The target is a Cof-type HAD-IIB family hydrolase from Mycoplasmatota: MSKIFAFDLDGTLFMQANDMHPNTQIALRNAQKLGHHNLISTGRSLPNILVSLGENVNMFSYIVASNGSVLYNTTTKQISILGNVALDAFEILFDATLNHNYIMRIDTTQETTSYLNSSQPPQWLSKQNVMDINKFKVCDQQEFKRFALQNKDQIVQMALRGPKDEIYREFLKIQEKLGQKYEVKYTNEVYVDINAKDINKWSGVKYAANKLNISTSDVYCFGDSGNDIEMLKYAGIGVAMGNATQDAKGAADIIIGDNKSDAIATFINETI

The starting design is a 71-residue minibinder: PTALDVAVDKLIDIAFKGDEDGYRAQYLAIHDDPDFPPELRRLAKEAADASGPEMDAKANIFFSAYVAYMQ

Folding the sequences together gives this model.
Amino acid sequence: MSKIFAFDLDGTLFMQANDMHPNTQIALRNAQKLGHHNLISTGRSLPNILVSLGENVNMFSYIVASNGSVLYNTTTKQISILGNVALDAFEILFDATLNHNYIMRIDTTQETTSYLNSSQPPQWLSKQNVMDINKFKVCDQQEFKRFALQNKDQIVQMALRGPKDEIYREFLKIQEKLGQKYEVKYTNEVYVDINAKDINKWSGVKYAANKLNISTSDVYCFGDSGNDIEMLKYAGIGVAMGNATQDAKGAADIIIGDNKSDAIATFINETI
Amino acid sequence: PTALDVAVDKLIDIAFKGDEDGYRAQYLAIHDDPDFPPELRRLAKEAADASGPEMDAKANIFFSAYVAYMQ
Repeated sequence: MSKIFAFDLDGTLFMQANDMHPNTQIALRNAQKLGHHNLISTGRSLPNILVSLGENVNMFSYIVASNGSVLYNTTTKQISILGNVALDAFEILFDATLNHNYIMRIDTTQETTSYLNSSQPPQWLSKQNVMDINKFKVCDQQEFKRFALQNKDQIVQMALRGPKDEIYREFLKIQEKLGQKYEVKYTNEVYVDINAKDINKWSGVKYAANKLNISTSDVYCFGDSGNDIEMLKYAGIGVAMGNATQDAKGAADIIIGDNKSDAIATFINETI
Repeated sequence: PTALDVAVDKLIDIAFKGDEDGYRAQYLAIHDDPDFPPELRRLAKEAADASGPEMDAKANIFFSAYVAYMQ
């Protein structure tokens, strides 16, 4: 009976930066040889994931990108948009960016672009321990607005990034304005992420399970943080990493070792 | 900023408001101004004469030409 093993990347499948434990790579390939399906479900954009994985993309049947908004079939290379974010959200986030010198980001299926209302990176940016988004294209104001208009049907995620001490307050404001129409999430203490309503990492995994004709009761989801809670709660088996936040551990059925160990490999080898 | 840049900024602002009639009127203003490049004036007229999804497609052609002109 074919199973699905679905993984978050940062803090879960990746030990550090973009590296998988060697034993995990072996275990994923063994699961694949036995007719099981490995999936990714992450907040990262599809272009970022493809660069990060390189040839390792062939270990996975599907990639769920941008917090559930994008499904990528690794065999056919087909890209499906599962939800998009309209321009009314753009206006609210853009206002916040101008008023607070935040960084605003738009993700499509093909690219990520950012807006910064200054010729210099904000001082708060260098103080943060999260993945540096300077790898994304940075636009001036007219370019950024023009990009949003030209791609309005293909925007899969928007985000604000700001200082830890301010961004939670901004999350609360944005949640009040947009939370009935959109998914609004506070992530990694520095982001406010916007996706289509009812779009999350679990909804993307569930969609892939349907495409594979695999019951959600045969889906194992691995995660470590607040944007993994739906996966951990609603999968057939939720597996929290040892480094997971307390709320992620509380949502899971099983807790294993940390992401820097081969705990995932051990679990898979004992399950297949 | 040039007069063309100001006219294009207006187009963008009107589009964000969802005002299709205002959007069309601004394209016609660009078409009617003899000081603007003839190709951009022609493409503005094509956008103004369209509606719905076709207007979006014509707008993308106009904006691409504007970017090329400014290079």

The site on the target is mostly helical. It offers hydrophobic L87, F90 and L149, polar Q142 and Q150, positively charged K145 and R146, and a loop bearing K152. The binder meets it with helices 1 and 4. Below, residues numbered 87 or higher are the target's, and the rest are the binder's. All structures and binding outcomes here are computed, and none is measured.

What happens to the starting design with F16->L, in helix 1?

Prediction: This candidate is expected to be a much stronger binder. F16 lies against the target's L87, F90, E91, K145 and L149, and leucine keeps all of these but E91. Binder D9 also trades a hydrogen bond to Q142 for a salt bridge with K145. A smaller aliphatic side chain probably fits this largely hydrophobic patch more easily than a rigid ring. L16 is carried forward.

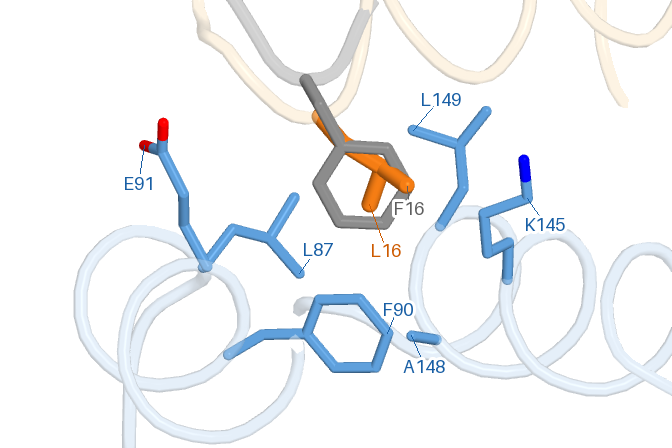
F16->L is shown with target L87, F90, E91, K145, A148 and L149, the old side chain in gray, the new in orange and target residues in blue. Dashes in these pictures mark polar contacts in a single prediction; some don't hold up in repeat predictions, and the text doesn't count them.

How does the design respond to F63->Q and Y66->L, both in helix 4?

Prediction: The pair is predicted to impair binding severely. In the best design so far, F63 rests on the target's R146, L149 and Q150, while Y66 touches and hydrogen-bonds to Q142. The candidate cannot be placed reliably on the target. Losing the aromatic surfaces may be the cause, but neither substitution can be blamed alone. Both are dropped.

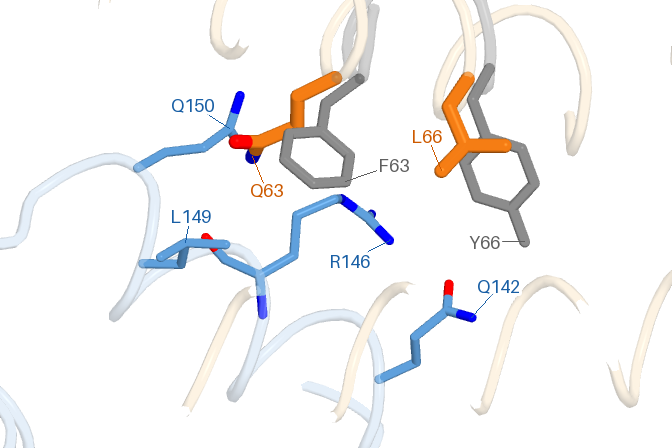
F63->Q and Y66->L are overlaid on the earlier pose, beside target Q142, R146, L149 and Q150.

What about K10->E in helix 1 together with A29->E in helix 2?

Prediction: Binding is expected to stay about the same. Neither position makes a lasting contact with the target before or after, which may be why the added negative charge matters little. K10 and A29 stay.

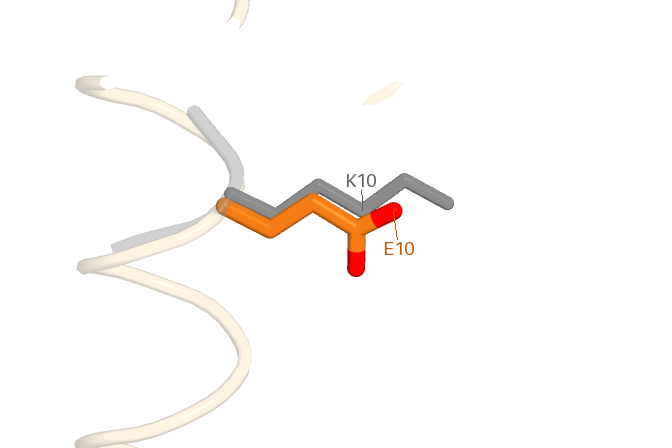
K10->E is shown, with no target residue near enough to draw.

What does D13->Y do in helix 1?

Prediction: It is computed to be highly unfavorable. D13 forms a salt bridge with the target's K145, whereas the tyrosine candidate has no dependable bound structure. A bulky ring may fit poorly where a short polar group meets the lysine. D13 is retained.

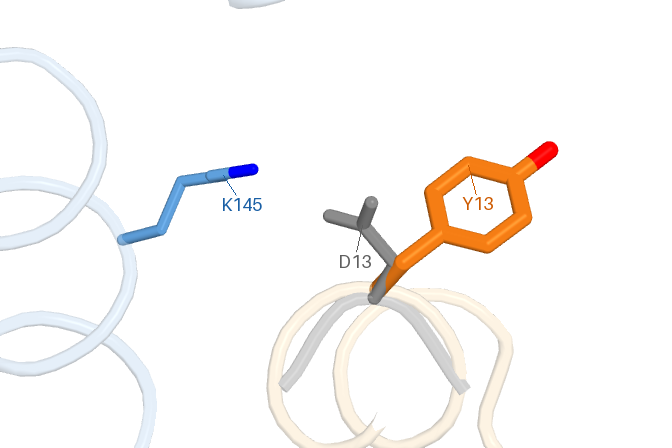
D13->Y is superimposed on the earlier pose, next to target K145.

How does I12->V, also in helix 1, fare?

Prediction: A far weaker binder is expected. I12 nestles against the target's Q142, K145 and R146, whose side chains offer hydrocarbon stems beneath their polar tips. With valine, the binder's placement becomes uncertain. Although just one carbon smaller, it plausibly leaves this space underfilled. Isoleucine stays.

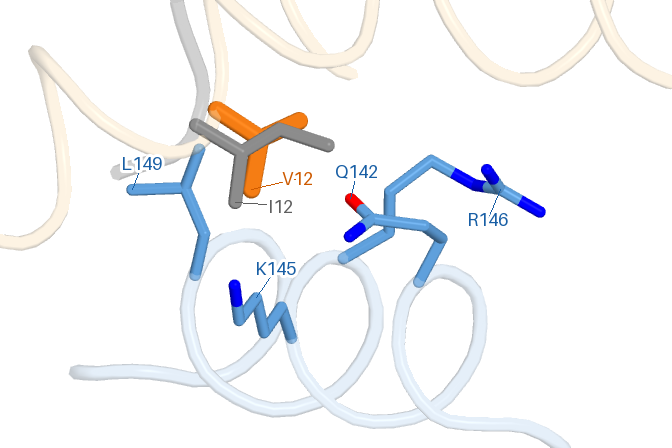
I12->V is shown among target Q142, K145, R146 and L149.

What is the effect of D13->Q?

Prediction: This substitution is predicted to impair binding greatly. It removes the charge that pairs with the target's K145, and no trustworthy complex emerges. Glutamine is both neutral and longer than aspartate, so this candidate alone cannot separate charge from reach. It is set aside.

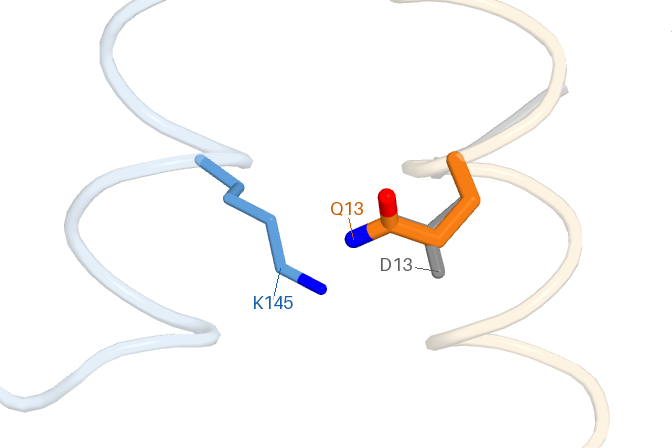
D13->Q is laid over the earlier pose, with target K145.

What follows from V8->L in helix 1?

Prediction: The change is computed to be strongly unfavorable. V8 only grazes the target's Q142, yet the leucine candidate finds no settled position. So light a contact does not explain the result, though a larger side chain might crowd the interface or the binder's own helices. V8 remains.

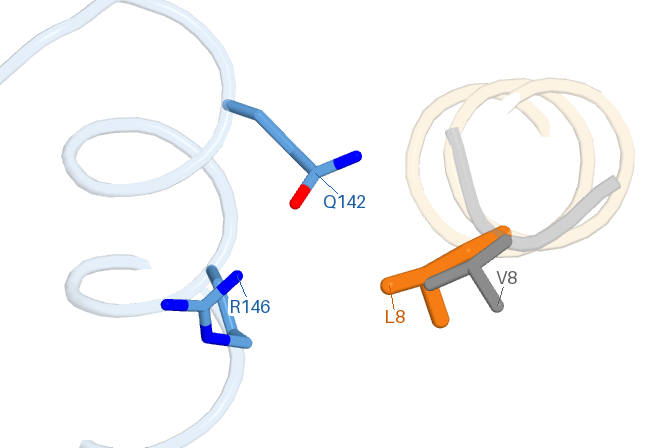
V8->L appears with target Q142 and R146.

How does S64->N, in helix 4, affect the design?

Prediction: It is predicted to improve binding. S64 has no consistent contact with the target, while asparagine hydrogen-bonds to Q150, and binder V67 comes to rest on R146. The amide probably reaches a partner that the shorter serine cannot. N64 joins the best design so far.

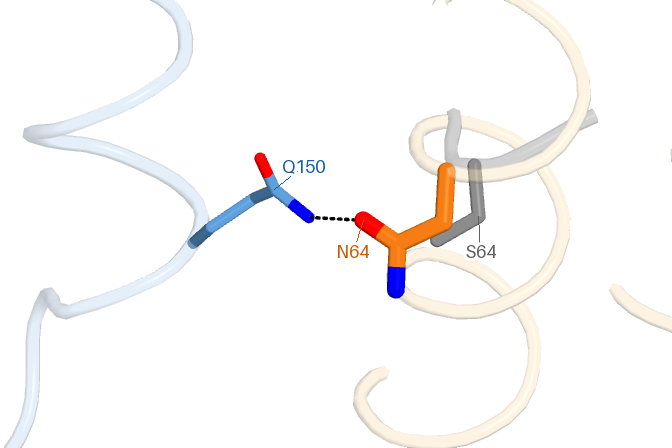
S64->N is shown beside target Q150.

What comes of combining D5->E and A15->G in helix 1?

Prediction: The candidate is expected to be a stronger binder. Position 5 keeps its backbone hydrogen bond with the target's Q142. A15 sits against L149, which glycine merely brushes, and Y23 of binder helix 2 now leans on that leucine. Removing the methyl group may make room for the ring, but neither substitution is tested alone. Both are carried forward.

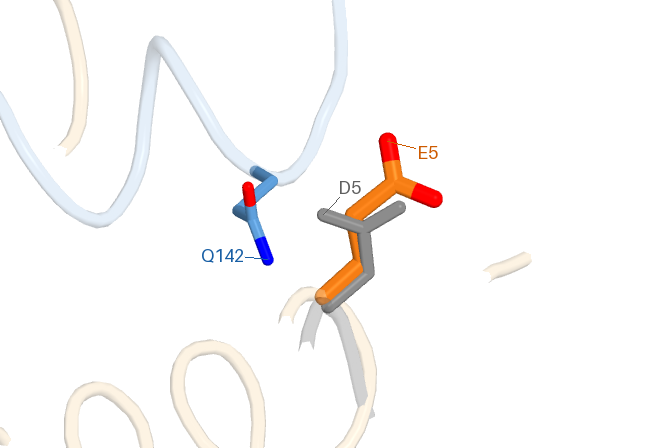
D5->E is shown with target Q142.

What if I12->D is paired with Y66->L?

Prediction: Together they are computed to be very unfavorable. I12 lies against the target's Q142, K145 and R146, and Y66 hydrogen-bonds to Q142, but the candidate yields no reliable arrangement. Despite the positive charges nearby, aspartate is probably a poor replacement for hydrophobic bulk, and leucine's side chain cannot hydrogen-bond. Their shares are unknown, and neither is kept.

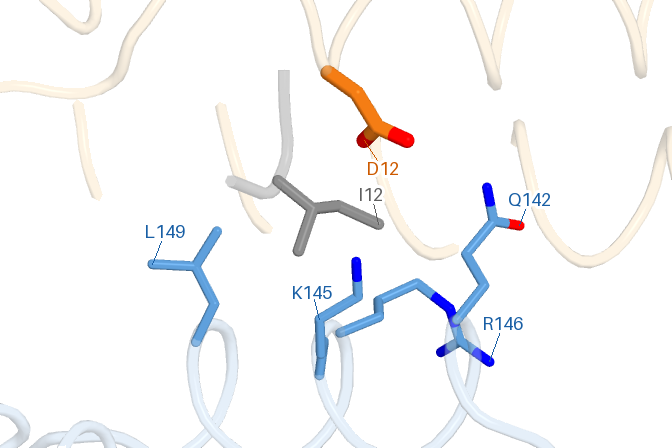
I12->D is overlaid on the earlier pose, among target Q142, K145, R146 and L149.

How does Y66->T fare by itself?

Prediction: A weaker binder is expected. Threonine loses the hydrogen bond to the target's Q142 and only skims R146. The contacts of binder E5 with Q142, Y23 with L149 and V67 with R146 also disappear, although N60 gains packing against Q150. Threonine has a hydroxyl too, so tyrosine's reach and ring seem to matter. Y66 stays.

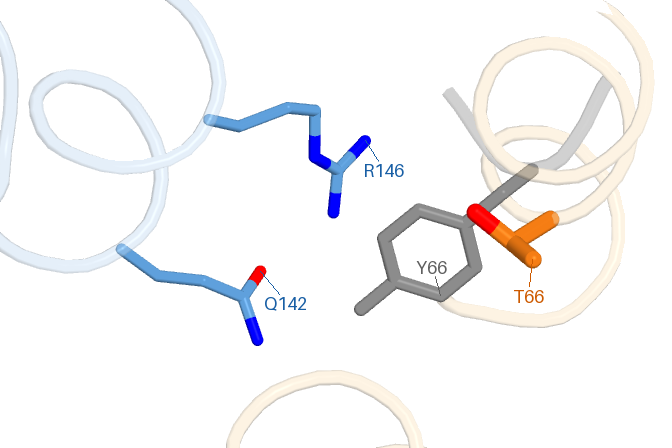
Y66->T appears with target Q142 and R146.

What do L16->K and Y66->R do together?

Prediction: They are predicted to impair binding sharply. L16 is surrounded by the target's L87, F90, K145, A148 and L149, and Y66 bonds to Q142. With both replaced, the complex is too uncertain to read. Burying a lysine and adding positive charge near K145 and R146 could each be costly. The pair is discarded.

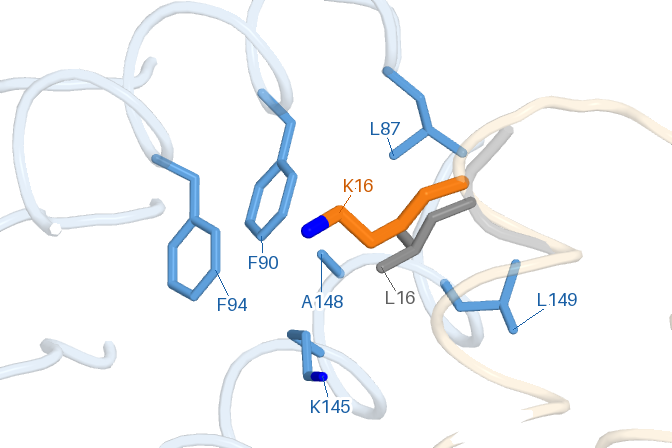
L16->K is superimposed on the earlier pose, with target L87, F90, F94, K145, A148 and L149.

And I12->G with Y66->Q?

Prediction: This candidate is expected to be a much weaker binder. Glycine leaves no side chain to fill the space by the target's Q142, K145 and R146, and it may loosen helix 1. Glutamine may not reproduce tyrosine's bond to Q142. No credible bound structure is available to check either idea, and neither substitution is adopted.

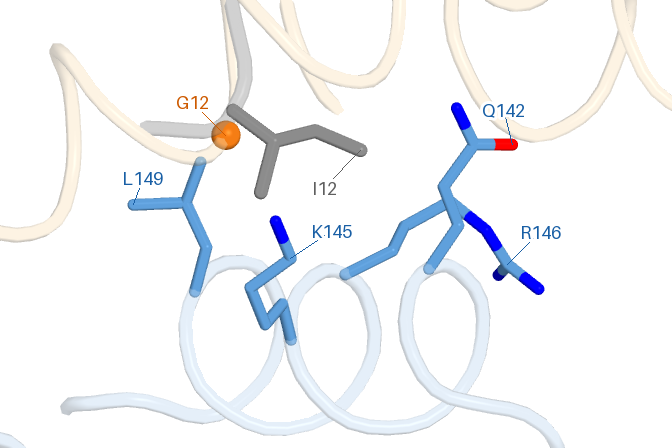
I12->G is laid over the earlier pose, beside target Q142, K145, R146 and L149.

What happens with N60->L in helix 4?

Prediction: The substitution is computed to be roughly neutral. A hydrogen bond to the target's Q150 gives way to a glancing touch, and binder V67 leaves R146. Neither lost contact appears essential. The best design so far keeps N60.

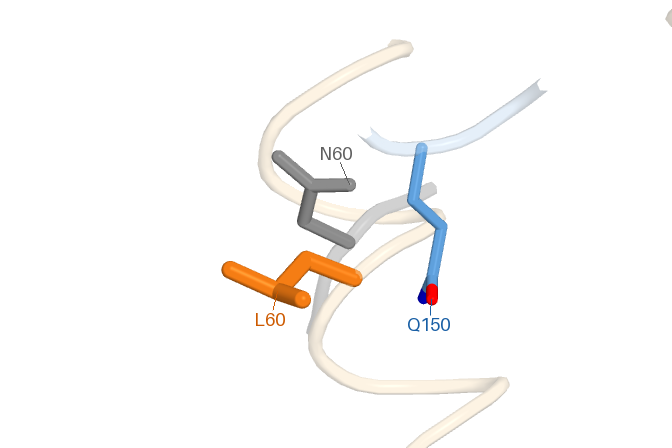
N60->L is shown next to target Q150.

How does D13->N compare with the best design so far?

Prediction: It is predicted to leave binding about unchanged. The salt bridge with the target's K145 becomes a hydrogen bond. Asparagine is close to aspartate in size, unlike glutamine and tyrosine, which suggests that a short polar side chain matters more here than charge. D13 is kept.

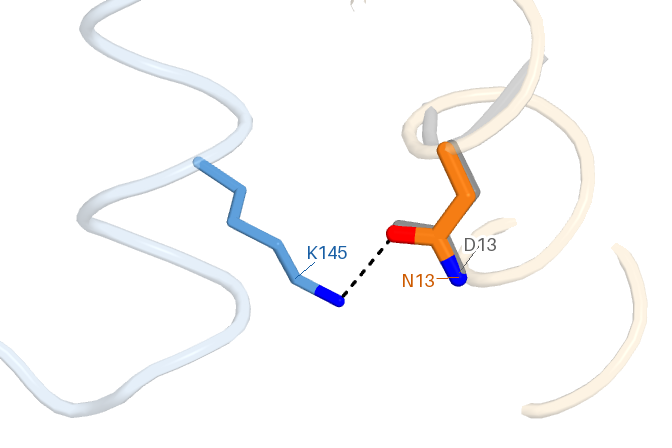
D13->N is shown with target K145.

The best design overall carries D5->E, A15->G, F16->L and S64->N, and is expected to be a far stronger binder than the start, with a confidently modelled interface: PTALEVAVDKLIDIGLKGDEDGYRAQYLAIHDDPDFPPELRRLAKEAADASGPEMDAKANIFFNAYVAYMQ

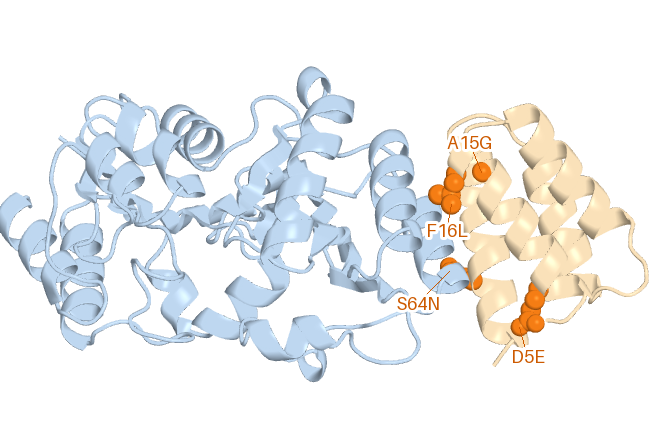
The final complex is shown with the target in pale blue, the binder in pale orange and side chains that differ from the start as orange spheres.

Against this target, the predictions favor closely sized side chains along binder helix 1: leucine at 16 for the patch around L87, F90 and L149, isoleucine at 12 against Q142, K145 and R146, and aspartate or asparagine at 13 for K145, which D9 also pairs with. Valine is preferred to leucine at 8, and E5 and G15 are favored as a pair, with Y23 resting on L149.

On helix 4, they favor tyrosine at 66 to reach Q142, alongside F63, which is never changed alone. Asparagine is preferred to serine at 64, although its bond to Q150 is not among the final design's steady contacts. Position 60 tolerates leucine, and positions 10 and 29 together tolerate glutamate. The predictions argue against shrinking 12 or 66 and against lengthening 8 or 13, and, on the evidence of paired substitutions only, against placing charge at 12 or 16.